# Fitting a helical minibinder to a TrmB family regulator

A tyrosine on the first helix of a TrmB family transcriptional regulator from Acidianus offers a broad aromatic surface for a binder to rest against. Nearby runs the long final helix of this target, where hydrophobic side chains mix with charged ones.

Target sequence: MNQDLTFRYMSLTYQLNEVDYRIFDFLIRSEKEFTPKEIAEKLNLHKLIAMKSLNKLHYIGLAKREKILTGSKGRPSFKYFIKKDETLSKILRDADRFLEEVTKPMKK

Starting 78-residue minibinder: EEEEEEEEDEDTRFTLPLLELAADVVVVAAYAARAALRRRGGGPDPPPARRRALRAVEAARRRIRKFRRILELYRALQ

This is the structural model for those sequences.
């Protein structure tokens, strides 16, 4: 299985750029939750870039997040993660729908 | 020093290969469909290449639905 094909599909379907996909690929291979700072450090990215990508992945439904419940009352922080079976289920549903739409013009 | 990040994680061992297969199935089908759509001649019957592309896309859909059923069974056994 070729990682390039997975990136092409995810990029076209969910409008992920290369950084978004790198973060997605990292999260789906991990069992842990990460802050944007941790992602930025592990993938050698600027923190703001990592945060924007993580928020995008969350918004489109590929990643989840939970608030970090610290004693600090400053700004809320989040950890991001992927529940593999839930995310895969979404991707498979979206894939079937995509293929259905692709065939409609060809059947006429 | 415990380097077994990758110890027998059944979710990872199950879900990642399925994602990679699904992505491959969808990408191949999308290319076949796009090629067929560019060759729309409007004749009475679709050209043979277009018929092959339609069959490939429908086969891809059956594979995706099979993957969904496999995932449902996996989740039910958890």
């Amino acid at each position: 299985m070729n990682q390039d094909l997975t990136f092409r599909y995810m990029s076209l379907t969910y409008q992920l750029n290369e950084v978004d996909y790198r973060i997605f690929d990292f999260l789906i291979r991990s069992e842990k939750e990460f802050t944007p700072k941790e992602i930025a450090e592990k993938l050698n990215l600027h923190k703001l870039i990592a945060m924007k990508s993580l928020n995008k992945l969350h918004y489109i439904g590929l990643a989840k997040r939970e608030k970090i419940l610290t004693g600090s009352k400053g700004r809320p922080s989040f950890k991001y993660f992927i529940k593999k079976d839930e995310t895969l289920s979404k991707i498979l549903r979206d894939a079937d729908r995509f293929l259905e739409e692709v065939t409609k013009p060809m059947k006429k | 020093e415990e380097e077994e990040e990758e110890e027998e994680d059944e979710d990872t061992r199950f879900t990642l290969p399925l994602l990679e297969l699904a992505a491959d199935v969808v990408v191949v089908a999308a290319y076949a469909a796009r090629a067929a759509l560019r060759r729309r001649g409007g004749g009475p019957d679709p050209p043979p290449a277009r018929r092959r592309a339609l069959r490939a896309v429908e086969a891809a859909r059956r594979r995706i639905r099979k993957f969904r059923r496999i995932l449902e069974l996996y989740r039910a056994l958890q």

All structures here are predictions, and every verdict on binding is calculated from them rather than measured.

The binder's first helix crosses target Y9 and F24, while its second follows the target from D85 to K107. Replacements are always in the binder, and each candidate is compared with the parent, the best design so far.

## Candidate 1

A30M, E58L and A60L enter together. Binder A30 rests on target F98, E58 forms a salt bridge with target K107, and A60 grazes target L99. The candidate scores below the parent and is dropped. No reliable complex emerges, so crowding and the missing charge pair remain only possible explanations.

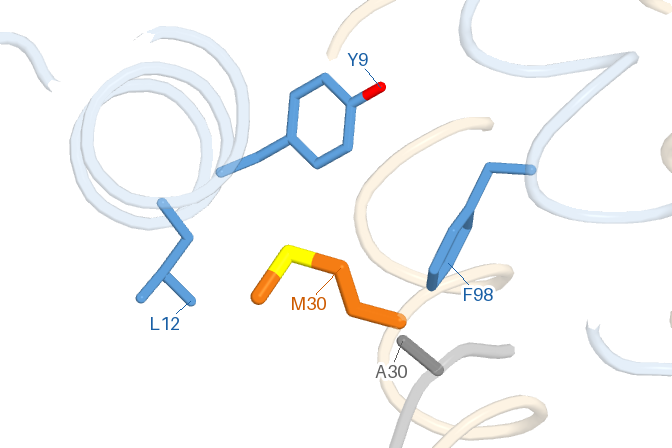
A30M near target Y9, L12 and F98, with the old side chain gray, the new one orange and target residues blue. In every panel, a dashed line is a polar contact in that particular model; the text counts only contacts that most of the models share.

## Candidate 2

The replacements are D9Y, R50F and I64V. Binder D9 lies by the like-charged target E31, R50 touches target M106, and I64 meets target L92, A95 and D96. The calculation strongly disfavors the set. Its placement is too uncertain to show which change is responsible.

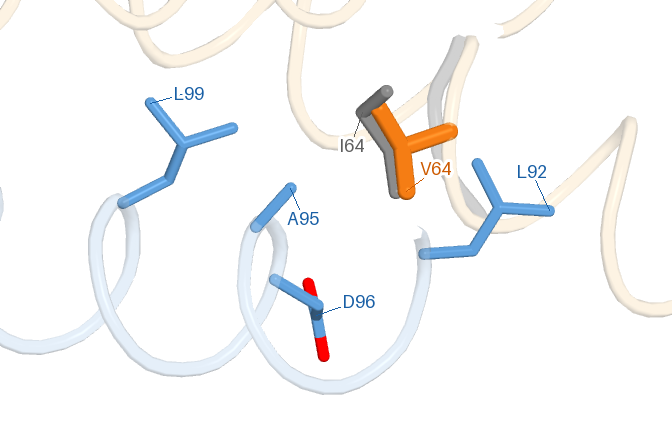
I64V beside target L92, A95, D96 and L99.

## Candidate 3

E20S shortens a side chain that brushes target M1, Q3 and T6, while R50E reverses the charge beside target M106. The pair is predicted to impair binding severely and is discarded. Both make the binder less negative or less positive locally, but without a dependable structure their effects cannot be traced.

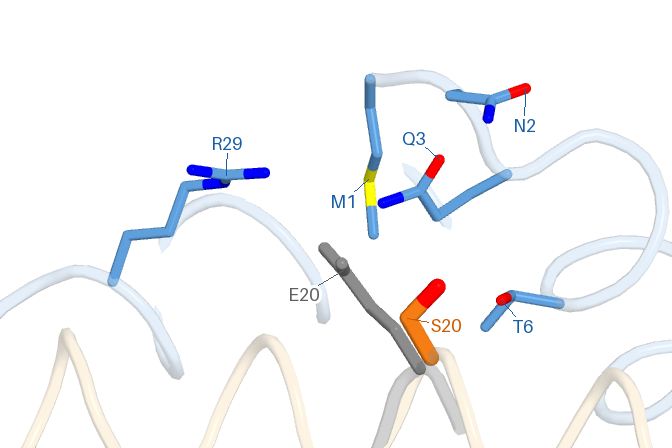
E20S near target M1, N2, Q3, T6 and R29.

## Candidate 4

L18Y, D24R and R75Q alter residues that touch, respectively, target L88, target M1 and L5, and target D85. This candidate scores far below the parent and has no convincing docked arrangement. Removing a positive charge beside D85 may contribute, though it is not tested alone.

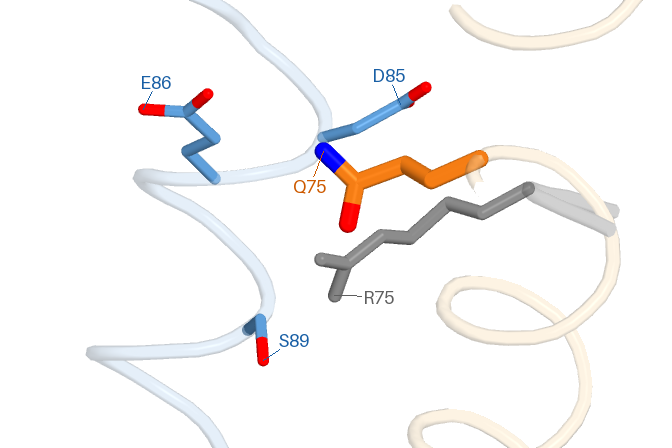
R75Q with target D85, E86 and S89.

## Candidate 5

T15V exchanges a hydroxyl for a methyl on a residue lying against target K84 and L88. It is predicted to improve binding, and the candidate becomes the parent. Valine keeps both neighbors, and binder E20 gains contact with target N2. Leucine and the hydrocarbon stem of lysine probably suit a nonpolar partner better than a similarly shaped polar one.

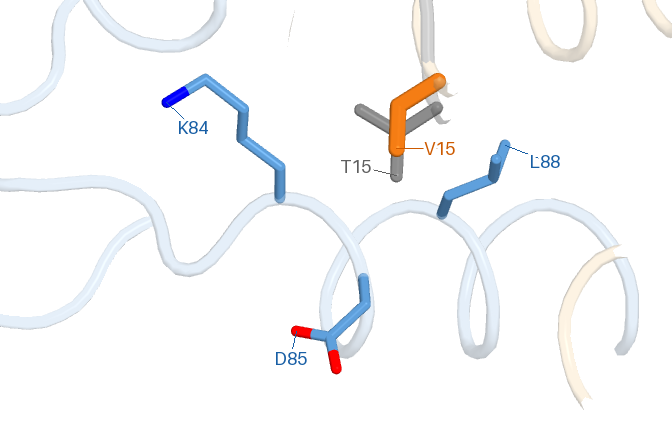
T15V beside target K84, D85 and L88.

## Candidate 6

V15I enlarges the valine on target K84 and L88, L16V shortens the leucine on target I28 and R29, and A33R puts a long, charged side chain by target M106. The combination is heavily disfavored by the calculation. With no trustworthy complex, it is unclear which replacement is poorly tolerated.

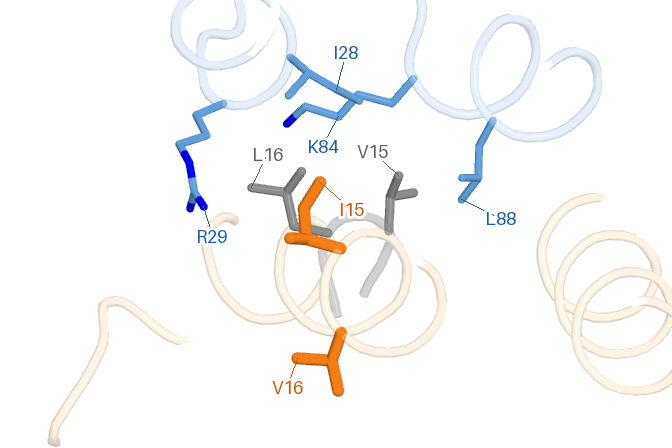
V15I and L16V near target I28, R29, K84 and L88.

## Candidate 7

D9S, L19F and V57A come next. Binder D9 is near target E31, L19 sits among target T6, F24, L88 and I91, and V57 covers target L99 and T103. The result scores below the parent, which stays.

The binder shifts: F19 now meets target N2 and L5, S9 has no stable partner, and A57 hardly reaches its neighbors. Binder F14, L18 and L21 find new contacts, but V15 leaves target K84 and L88, and L16 leaves target I28. Adding bulk in one place while removing it in another may unseat the helices.

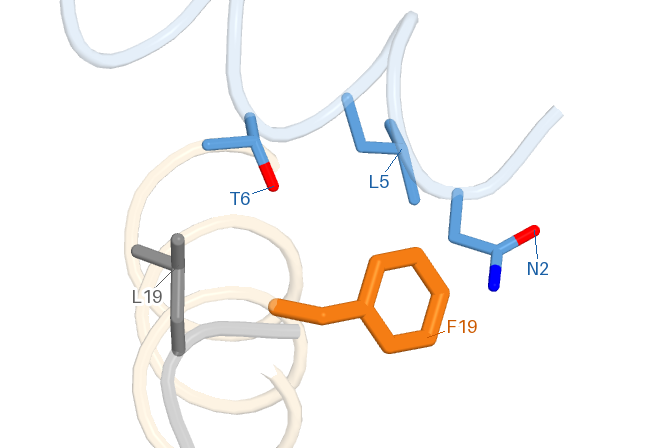
L19F near target N2, L5 and T6, with the old binder superimposed on the new pose.

## Candidate 8

Y31E replaces a tyrosine that lies against target R8 and hydrogen bonds to it. The calculation favors this change, and it is carried forward. The new glutamate forms a salt bridge with R8, suggesting that this arginine is better served by an opposite charge than by a neutral ring.

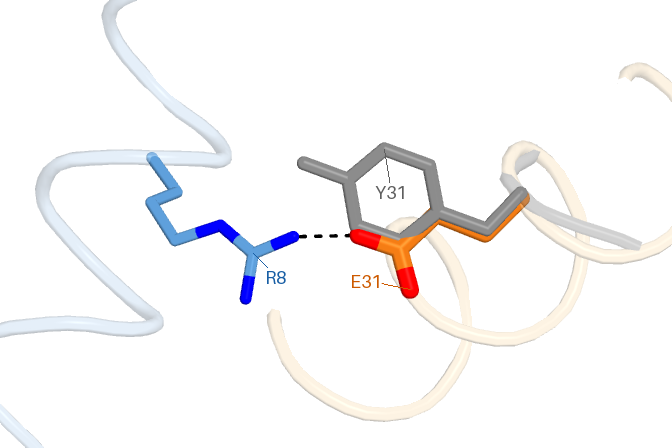
Y31E beside target R8.

## Candidate 9

V15E brings a charge to the contact with target K84 and L88, and V27Y enlarges the residue against target R8 and Y9. Together they are predicted to impair binding greatly, and neither is kept. The complex is unresolved, but a carboxylate against leucine or a ring in a valine-sized space could each be costly.

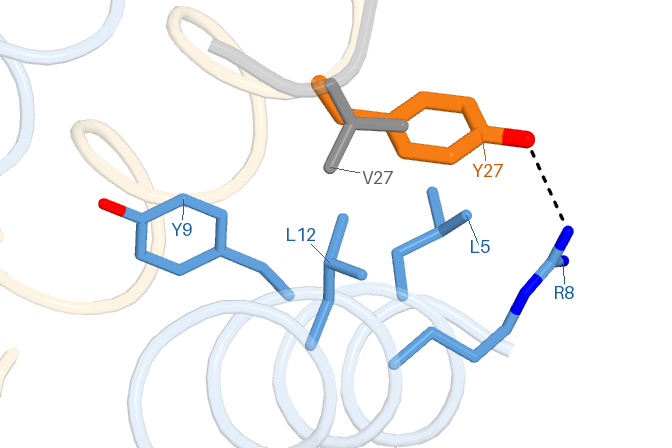
V27Y near target L5, R8, Y9 and L12.

## Candidate 10

E8Y changes a loop residue with no lasting target contact, and A33V enlarges an alanine on target M106. Scoring above the parent, this candidate takes its place.

Binder V33 reaches target V102 as well as M106, while Y8 only skims target E31. Elsewhere, binder T12 gains a hydrogen bond to target K84, V15 reaches target I28 and V27 reaches target L5, although L37 loses target P105. Fuller hydrophobic packing at position 33 is a plausible reason, but neither replacement is isolated.

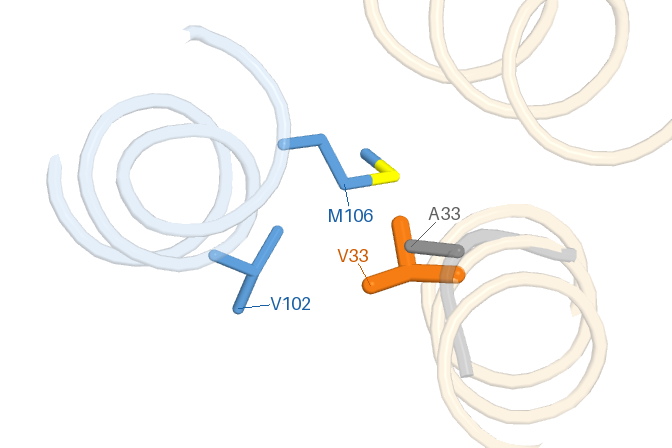
A33V beside target V102 and M106.

## Candidate 11

F67A removes the aromatic ring lying on target L92. Predicted binding is sharply impaired, so phenylalanine stays. Alanine still touches L92, and binder V26 gains target A95, but binder L16, L19 and L54 lose target I28, L88 and K107, respectively. Such scattered losses suggest that the ring helps seat the whole binder.

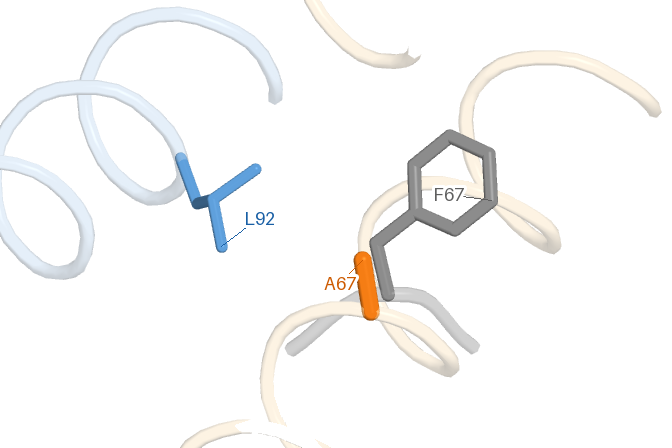
F67A next to target L92.

## Candidate 12

E20S, L54V and I64V all shorten side chains. Binder E20 grazes target M1, N2 and T6; L54 spans target T103, M106 and K107; and I64 meets target L92, A95 and D96. The candidate falls far below the parent in the calculation.

S20 hydrogen bonds to target N2 and V64 keeps its neighbors, but V54 retains only M106. That lost reach may matter, as may valine's weaker preference for helices.

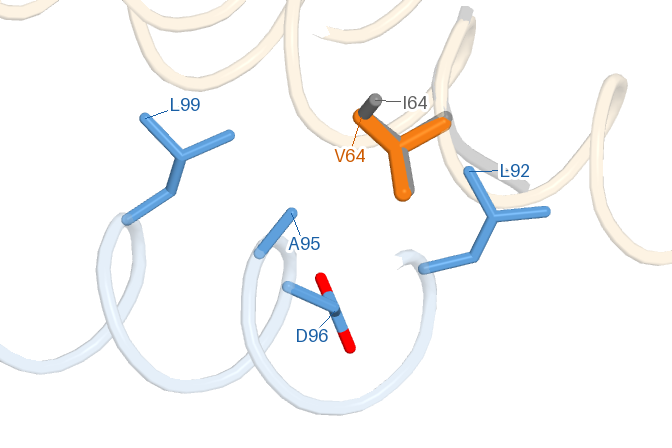
I64V among target L92, A95, D96 and L99.

## Candidate 13

L19F is made alone, in the hollow formed by target T6, F24, L88 and I91. The calculation disfavors it by a wide margin, and it is set aside. The ring keeps those neighbors and adds target Y9 and M10. Binder E20 gains a salt bridge with target R29, while V15 loses target I28. These mostly richer contacts do not explain the result.

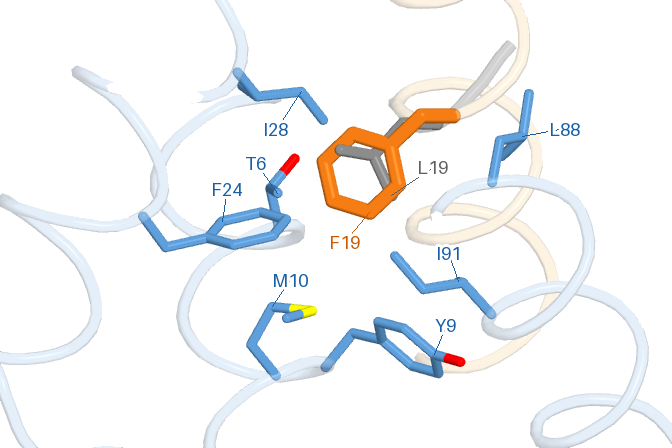
L19F among target T6, Y9, M10, F24, I28, L88 and I91.

## Candidate 14

D9P replaces a loop aspartate that lies near target E31 and, in this parent, forms a salt bridge with target K84. It scores far below the parent. Proline makes no steady contact, binder T12 loses its hydrogen bond to K84, and V15 loses target I28. The aspartate's help in holding K84 apparently outweighs any repulsion from E31, although proline may also distort the loop.

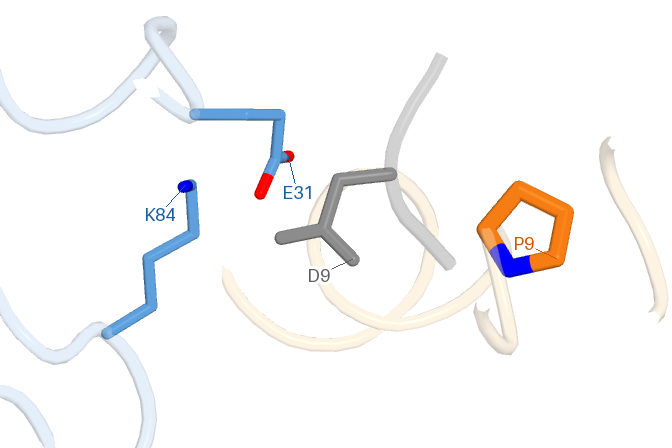
D9P near target E31 and K84.

## Candidate 15

F14L alters a residue in the first helix that has no persistent target contact. The replacement is predicted to impair binding substantially and is not retained. Leucine also stays clear of the target, and the only loss is between binder L54 and target K107. The interface offers little explanation, though the ring might support the binder's own fold.

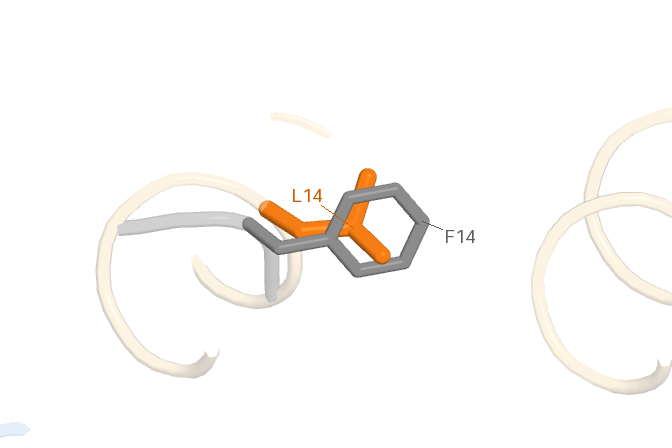
F14L, with no target residue close enough to draw.

## Candidate 16

L19F is combined with V26T and R50E. Binder L19 touches target T6, F24, L88 and I91; V26 lies on target Y9, F98 and L99; and R50 meets target M106. This set is favored by the calculation and becomes the parent.

F19 gains target Y9 and M10 but releases L88, while T26 and E50 keep their predecessors' neighbors. Binder L37 regains target P105, and R40 hydrogen bonds to that proline's backbone, although V15 loses target I28 and L54 loses target K107.

Because L19F alone scores poorly on the same parent, its companions evidently matter. T26 might help the ring settle, or E50 might suit the target's lysine-rich tail, but their contributions cannot be separated.

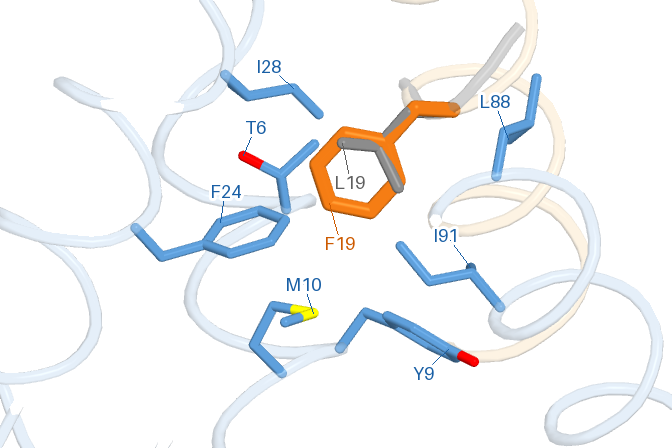
L19F near target T6, Y9, M10, F24, I28, L88 and I91.

## Candidate 17

E2D shortens a loop residue with no regular target partner, L54V trims the residue on target T103 and M106, and I64V trims the one on target L92. The trio scores far below the parent and is dropped. D2 remains unengaged and V64 adds target A95, but V54 loses target T103 and binder L37 loses target P105. As in candidate 12, the paired valines may weaken the second helix or its fit.

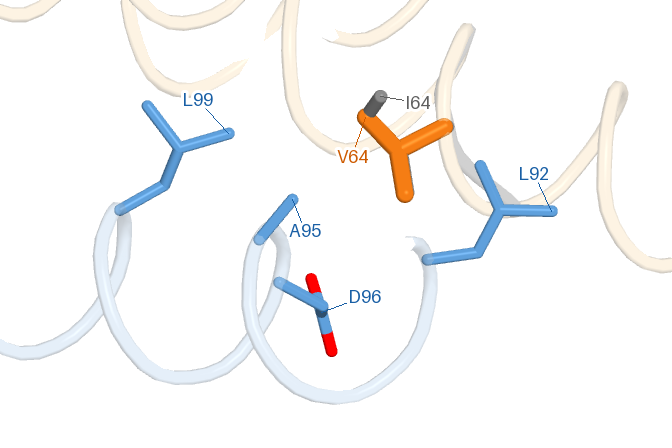
I64V alongside target L92, A95, D96 and L99.

## What the predictions favor

Candidate 16 is the best design overall. It carries E8Y, T15V, L19F, V26T, Y31E, A33V and R50E, has a confidently modelled interface, and scores far above the starting design.

Final sequence: EEEEEEEYDEDTRFVLPLFELAADVTVVAAEAVRAALRRRGGGPDPPPAERRALRAVEAARRRIRKFRRILELYRALQ

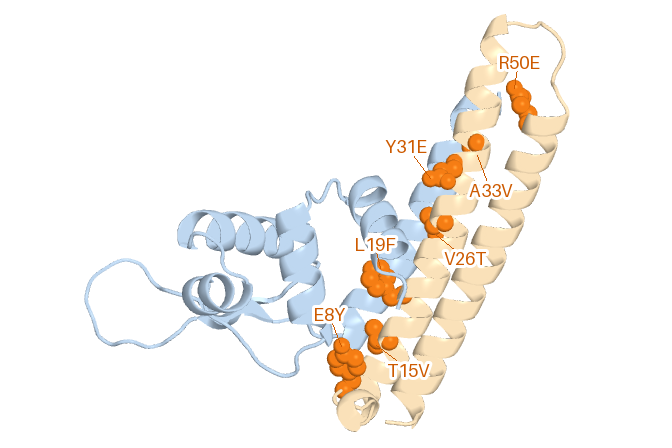
The final complex, with the target pale blue, the binder pale orange and side chains that differ from the start shown as orange spheres.

The predictions favor a largely hydrophobic center. Binder A23, T26 and V27 lay small side chains around target Y9, and F19 reaches target M10, F24 and I91, although that ring is favored only together with T26 and E50. Valine suits position 15 against target K84 and L88. Along the target's final helix, binder F67 and I64 cover L92, V57 covers L99, and V33, L37 and L54 gather around M106.

Charge pairs border this center. Acidic residues at binder positions 31 and 9 meet target R8 and K84, while binder R61, R65 and R75 answer the target's acidic D96, E100 and D85.

The calculations argue against reducing binder F67 to alanine, putting proline at position 9, and shortening L54 and I64 together. They also disfavor exchanging binder F14 for leucine, even though it makes no steady contact with the target.